# Side-chain replacements in a nanobody against a long-chain-fatty-acid–CoA ligase

The starting design is a 117-residue nanobody modelled against a long-chain-fatty-acid–CoA ligase from Pteriomorphia, possibly just one domain of the enzyme. Every structure and binding effect described here is computed, not measured.

Target: MLCTWKGENVSTTEVANIITTLPFIIDANVYGITVPGHDGRAGMASIILKDNEEMSVEKLNAIYNHLEQKLPKYARPIVLRFERKMRTTGTFKNQKGDLMKEGFDPNIVSDPMYYLSTEAKSYMPLDKESYHHMLQSKL

Starting design: QVQLAESGGGLVQPGGSLRLSCSASGGDIYFYEMGWYRQAPGKQRELVASIGQGGGGRTNYADSVKGRFTISRDNVEKRVYLEMNNLKPEDTAVYYCNARGLTKSYWGQGTQVTVSS

Structure prediction before any mutation:
Amino acid sequence: MLCTWKGENVSTTEVANIITTLPFIIDANVYGITVPGHDGRAGMASIILKDNEEMSVEKLNAIYNHLEQKLPKYARPIVLRFERKMRTTGTFKNQKGDLMKEGFDPNIVSDPMYYLSTEAKSYMPLDKESYHHMLQSKL
Amino acid sequence: QVQLAESGGGLVQPGGSLRLSCSASGGDIYFYEMGWYRQAPGKQRELVASIGQGGGGRTNYADSVKGRFTISRDNVEKRVYLEMNNLKPEDTAVYYCNARGLTKSYWGQGTQVTVSS
Repeated sequence: MLCTWKGENVSTTEVANIITTLPFIIDANVYGITVPGHDGRAGMASIILKDNEEMSVEKLNAIYNHLEQKLPKYARPIVLRFERKMRTTGTFKNQKGDLMKEGFDPNIVSDPMYYLSTEAKSYMPLDKESYHHMLQSKL
Repeated sequence: QVQLAESGGGLVQPGGSLRLSCSASGGDIYFYEMGWYRQAPGKQRELVASIGQGGGGRTNYADSVKGRFTISRDNVEKRVYLEMNNLKPEDTAVYYCNARGLTKSYWGQGTQVTVSS
């Protein structure tokens, strides 16, 4: 499926396939999100780790380096969301439509999220403060 | 692979205070939602307080402890704390530390808190 992110065509299926070649990832949904105060869409990925894998700095760095090597900058998701498997009342998989609707607001999304930082050469924690900074960074 | 060990339980009079500590090893608790649960005899284990992953995580409290208990985390020392003030006999329970990851949860062995005159 082709999507337009900041004026560029992006295959969400191709991006998802590249993400899932990492040995600790079992599944990825790639979708466009609207950034409040900005035109167009940006890329976001919702990721499920393989059984018995947990998040670490090393994994975040590995994702960043992998995407830098395999994708042009405009096609790289600017936000990663990691879905929990151990929820007792929720599902392990979200439908793409629901993911797009939830966006990346940490007041709405309780799953851990990380934003793309070219300065840090990694994905960095997305919290209320960094979310606010992202919305204002182009002002 | 996170291993958790609770400490700081004991016997205290009503109105007293205790500070529970949870020591973690085998993993970086930064990436875990940390929590305190309790179980009184004959009752189901219940959430007391939780604090989200990261350095500035969101806190949640059971209604019965709001305003009296405070959860906090120290990611450098790999510790989680529960400050318990104005303790009541109803707070008597075994208190468990929990680390909730993306794929697994880990539990400590528990520490007994007894509130009695």

Numbering is sequential along each chain, with no antibody scheme applied. The binder's CDR1 lies against the target's Glu54–Val57 stretch, Leu60, Tyr114 and Pro125. CDR2 reaches the target's Arg84, Pro106 and Pro112, while CDR3 sits between target segments Asn52–Glu54 and Phe82–Lys85. The starting design is the initial running best.

## Tyrosine in place of Lys104

The binder's Lys104, in CDR3, touches and hydrogen-bonds to target Asn52, and its backbone bonds to target Glu54. What does tyrosine here do to predicted affinity?

Result: It lowers it. Tyrosine still bonds to Asn52, but the backbone bond to Glu54 goes, as do bonds from the binder's Thr103 to Glu53 and Glu54. The ring probably nudges the loop out of line.

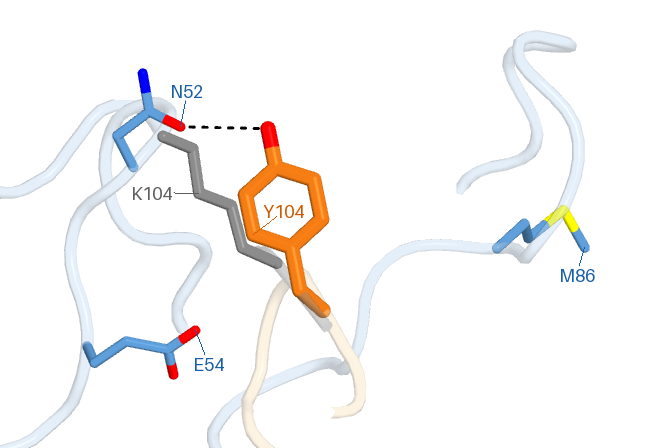
Tyrosine (orange) in place of Lys104 (gray), with target Asn52, Glu54 and Met86 in blue. Dashes in these pictures mark polar contacts in a single prediction; the text goes by what most predictions agree on, which may be fewer bonds.

## Proline in place of Leu102

The binder's Leu102, in CDR3, nestles among target Leu49, Phe82, Arg84 and Pro112, with backbone hydrogen bonds to Glu54 and Lys85. Is proline a predicted improvement or a regression?

Result: A large regression. No reliable binding arrangement emerges. Proline has no backbone NH and less reach, so it may disturb both bonding and packing.

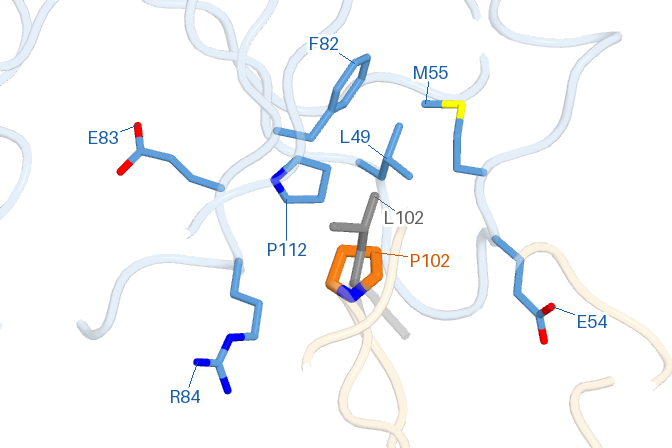
Proline in place of Leu102, near target Leu49, Glu54, Phe82 and Arg84.

## Glycine in place of Leu102

Glycine removes the binder side chain lying against target Leu49 and Phe82. Should this design bind better or worse than the running best?

Result: Far worse, by prediction. Its position on the target is uncertain. Glycine retains a backbone NH, so lost hydrophobic packing and added flexibility are the likely causes.

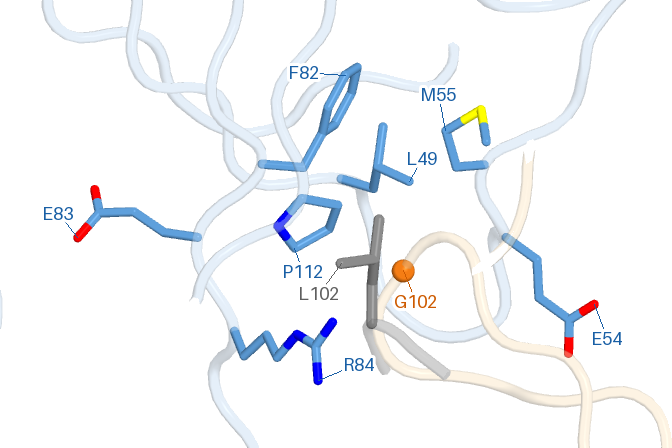
Glycine in place of Leu102, near target Leu49, Phe82 and Pro112.

## Tyrosine in place of Glu33

The binder's Glu33, in CDR1, only grazes target Arg84. Does tyrosine compromise predicted binding?

Result: Yes, severely. The design cannot be placed with confidence. So faint a contact does not explain the drop, though added bulk or lost negative charge near arginine could matter.

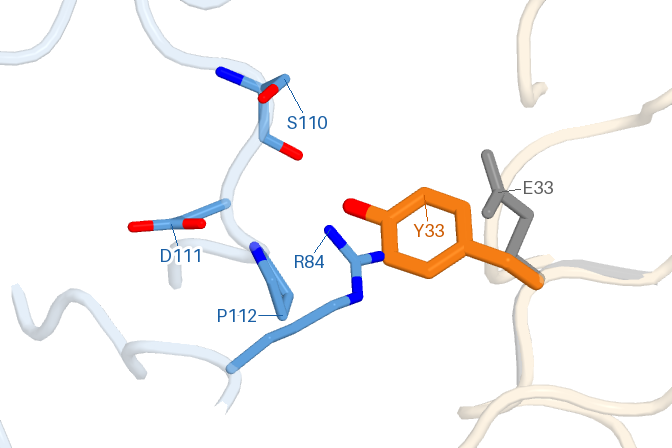
Tyrosine in place of Glu33, laid onto the earlier design's pose near target Arg84 and Pro112.

## Isoleucine in place of Lys104

The binder's Lys104 meets target Asn52 through its side chain and Glu54 through its backbone. What does isoleucine do to predicted affinity?

Result: It leaves it about unchanged, and lysine stays. Isoleucine rests against Asn52 without a hydrogen bond and keeps the backbone bond to Glu54, which seems to matter more than the charge.

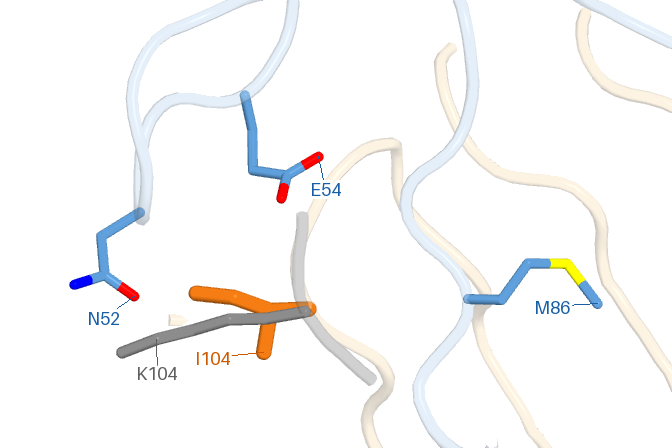
Isoleucine in place of Lys104, near target Asn52 and Glu54.

## Valine in place of Leu102

Valine shortens the binder side chain that touches target Leu49, Phe82, Arg84 and Pro112. Is that a predicted improvement or a regression?

Result: Neither; it performs on par, and leucine stays. Valine keeps Leu49, Phe82 and the backbone bond to Glu54, which apparently suffice. It gives up Arg84, Pro112 and the Lys85 bond, while the binder's Lys104 loses its bond to Asn52.

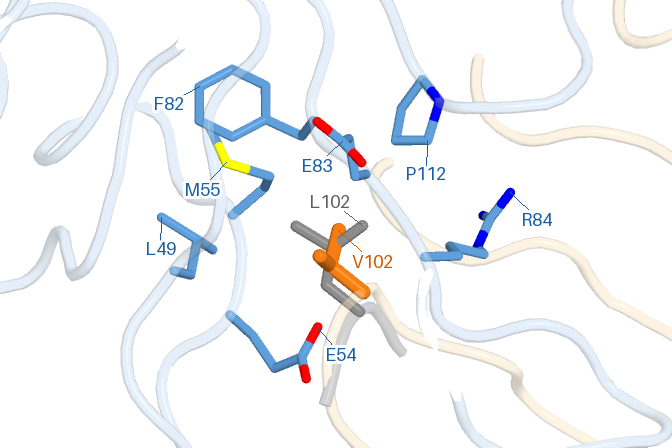
Valine in place of Leu102, near target Leu49, Glu54 and Phe82.

## Leucine in place of Arg100

The binder's Arg100, in CDR3, sits close to target Arg84, also positively charged. Should a design with leucine here bind better or worse?

Result: Better; predicted binding improves, and this becomes the running best. Leucine lies against Arg84 and bonds to it through the backbone, while the binder's Tyr106 gains contact and a hydrogen bond with target Glu54. Relief of charge repulsion probably lets CDR3 settle.

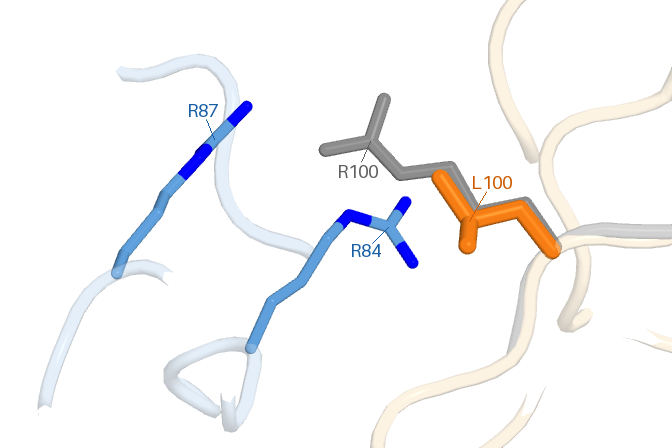
Leucine in place of Arg100, near target Arg84 and Arg87.

## Glutamate in place of Arg58

The binder's Arg58, in CDR2, bonds to the backbone of target Pro106 in the starting design but has no stable partner in the running best. Does glutamate compromise predicted binding?

Result: It doesn't; it strengthens it, and Glu58 joins Leu100 in the running best. Glutamate has no stable partner either, but the binder's Glu33 gains a salt bridge with target Arg87, and its Leu102 gains contact with Arg84. The benefit looks indirect, perhaps from reduced positive charge on the binder.

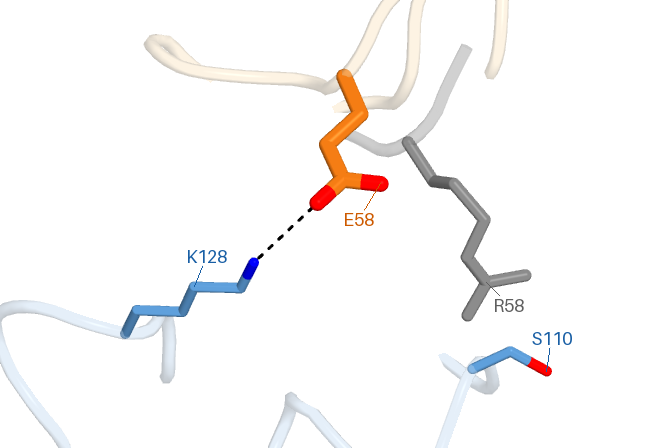
Glutamate in place of Arg58, with target Ser110 and Lys128.

## Leucine in place of Phe31

The binder's Phe31, in CDR1, lies against target Met55, Ser56, Val57, Leu60 and Tyr114. What does leucine do to predicted affinity?

Result: It lowers it. Leucine keeps most of the patch but trades Tyr114 for Pro125. The binder's Asp28 and Gln53 find new backbone partners, yet Tyr32 leaves target Glu54, Glu33 leaves Arg87 and Gln53 leaves Arg84. The aromatic ring probably fills this patch better and steadies its neighbours.

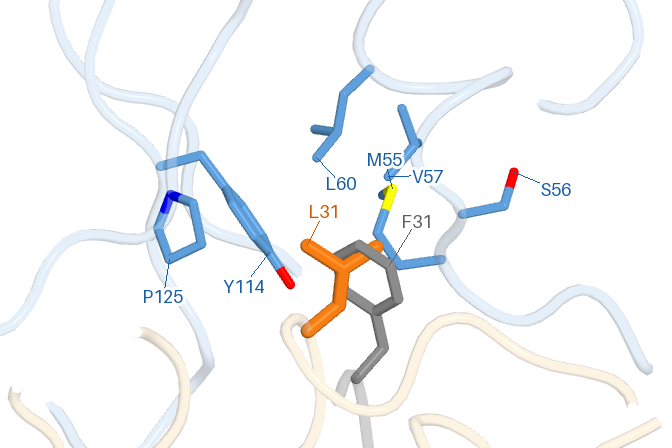
Leucine in place of Phe31, near target Met55, Val57, Leu60, Tyr114 and Pro125.

## Leucine in place of Thr103

The binder's Thr103, in CDR3, hydrogen-bonds to the backbone of target Asn52 and Glu53, and to Glu54 through both side chain and backbone. Is leucine a predicted improvement or a regression?

Result: A regression. Leucine touches target Lys85 but keeps only the backbone bond to Glu54. The binder's Gln53 shifts from Arg84 toward Tyr114, and its Glu33 loses Arg87. This polar spot appears to need threonine's hydroxyl.

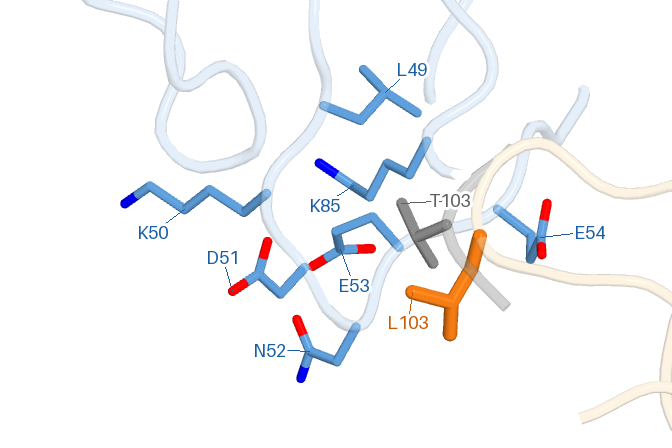
Leucine in place of Thr103, near target Asn52, Glu53, Glu54 and Lys85.

## Arginine in place of Lys104

In the running best, the binder's Lys104 rests against target Asn52 and bonds to Glu54 through its backbone. Should a design with arginine bind better or worse?

Result: Neither; the prediction is about the same, and lysine stays. Arginine loses Asn52 but keeps the Glu54 bond. That backbone bond, retained with isoleucine and lost with tyrosine, seems to be what counts.

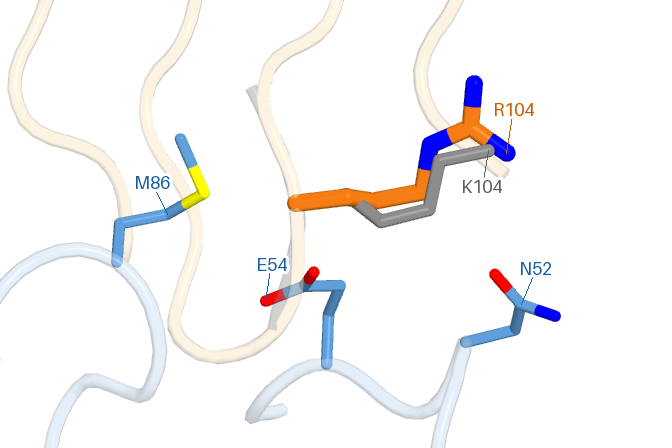
Arginine in place of Lys104, near target Asn52 and Glu54.

## Glycine in place of Tyr106

The binder's Tyr106, in CDR3, leans against target Glu54 and hydrogen-bonds to it. Does glycine compromise predicted binding?

Result: Yes, severely. No trustworthy model of the complex results. Removing the side chain probably costs both the Glu54 contact and support for the loop.

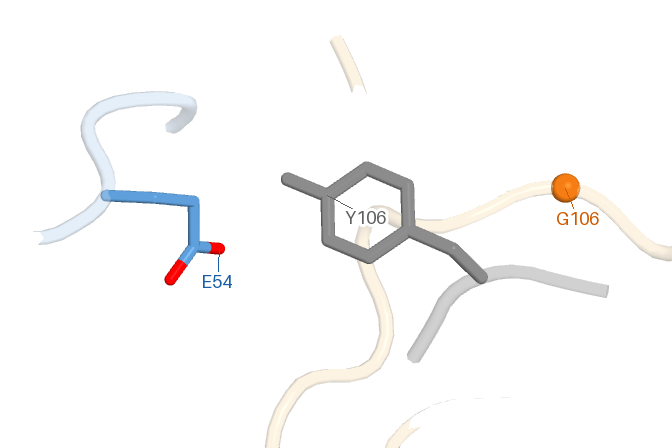
Glycine in place of Tyr106, laid onto the earlier design's pose beside target Glu54.

## Serine in place of Gly101

The binder's Gly101, in CDR3, makes a backbone hydrogen bond to target Arg84. What does serine do to predicted affinity?

Result: It lowers it sharply. Serine bonds to target Glu54 instead, and the interface rearranges. The binder's Glu33 pairs with Arg84, but Gln53 loses Arg84, Tyr32 loses Glu54 and Leu100 loses Met86. The loop may need glycine's small size or backbone freedom.

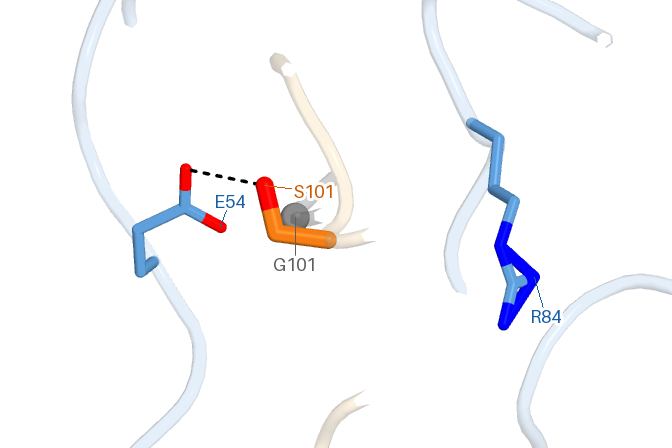
Serine in place of Gly101, near target Glu54 and Arg84.

## Glycine in place of Gln53

The binder's Gln53, in CDR2, hydrogen-bonds to target Arg84 and touches Pro112. Is glycine a predicted improvement or a regression?

Result: A regression. Glycine makes no lasting contact. Although the binder's Glu33 pairs with Arg84, Leu102 loses Arg84, Tyr30 loses Pro125 and Tyr106 loses its bond to Glu54. Glutamine likely helps position Arg84 and the surrounding loops.

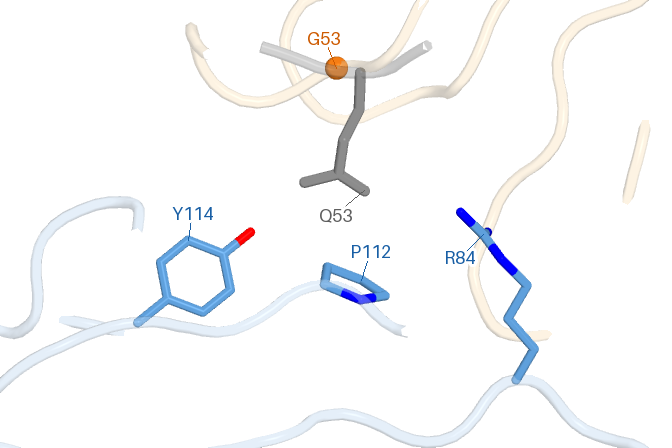
Glycine in place of Gln53, near target Arg84, Pro112 and Tyr114.

## Lysine in place of Gln53

Lysine puts a positive charge where the binder's Gln53 meets target Arg84 and Pro112. Should this design bind better or worse?

Result: Worse; predicted binding drops. Lysine keeps Pro112 but not the Arg84 bond, while the binder's Glu33 loses Arg87 and its Thr103 loses Asn52. Like glycine, lysine has no side-chain acceptor for arginine, which probably explains both results.

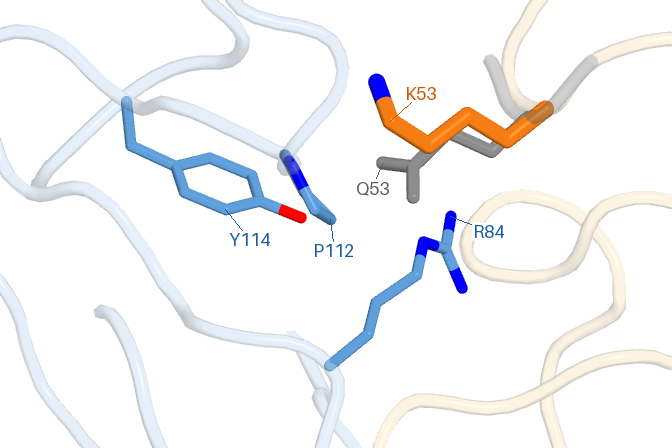
Lysine in place of Gln53, near target Arg84, Pro112 and Tyr114.

## The overall best design

The overall best carries leucine in place of Arg100 and glutamate in place of Arg58. It is predicted to bind far better than the starting design, with moderate confidence in the modelled interface.

Final design: QVQLAESGGGLVQPGGSLRLSCSASGGDIYFYEMGWYRQAPGKQRELVASIGQGGGGETNYADSVKGRFTISRDNVEKRVYLEMNNLKPEDTAVYYCNALGLTKSYWGQGTQVTVSS

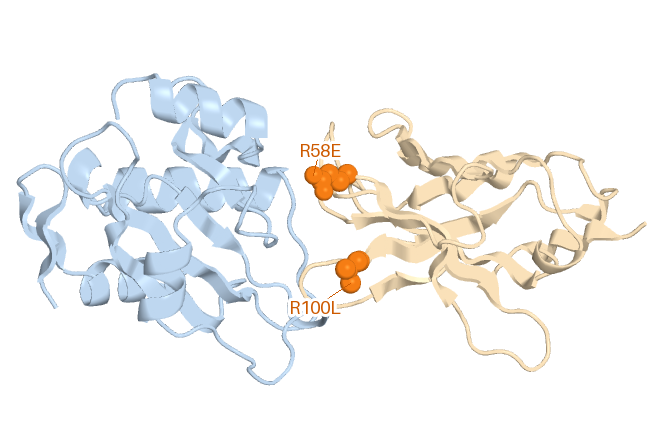
The final complex, target pale blue and binder pale orange, with the replaced side chains Glu58 and Leu100 as orange spheres.

## What this target wants

The predictions favor hydrophobic anchors on the binder: phenylalanine at 31 against target Met55, Val57, Leu60 and Tyr114, and leucine or valine at 102 against Leu49 and Phe82.

Along target Asn52–Glu54, they favor hydrogen bonds from the binder's Thr103, Tyr106 and CDR3 backbone. Binder position 104 accepts lysine, arginine or isoleucine, all of which preserve the backbone bond to Glu54.

Around target Arg84 and Arg87, they favor neutral or acidic binder residues: Leu100, Gly101, Gln53 and Glu33, with Glu58 apparently helping indirectly.

The predictions argue against positive charge at binder positions 53, 58 and 100, tyrosine at 33 or 104, leucine at 31 or 103, serine at 101, proline at 102, and glycine at 53, 102 or 106.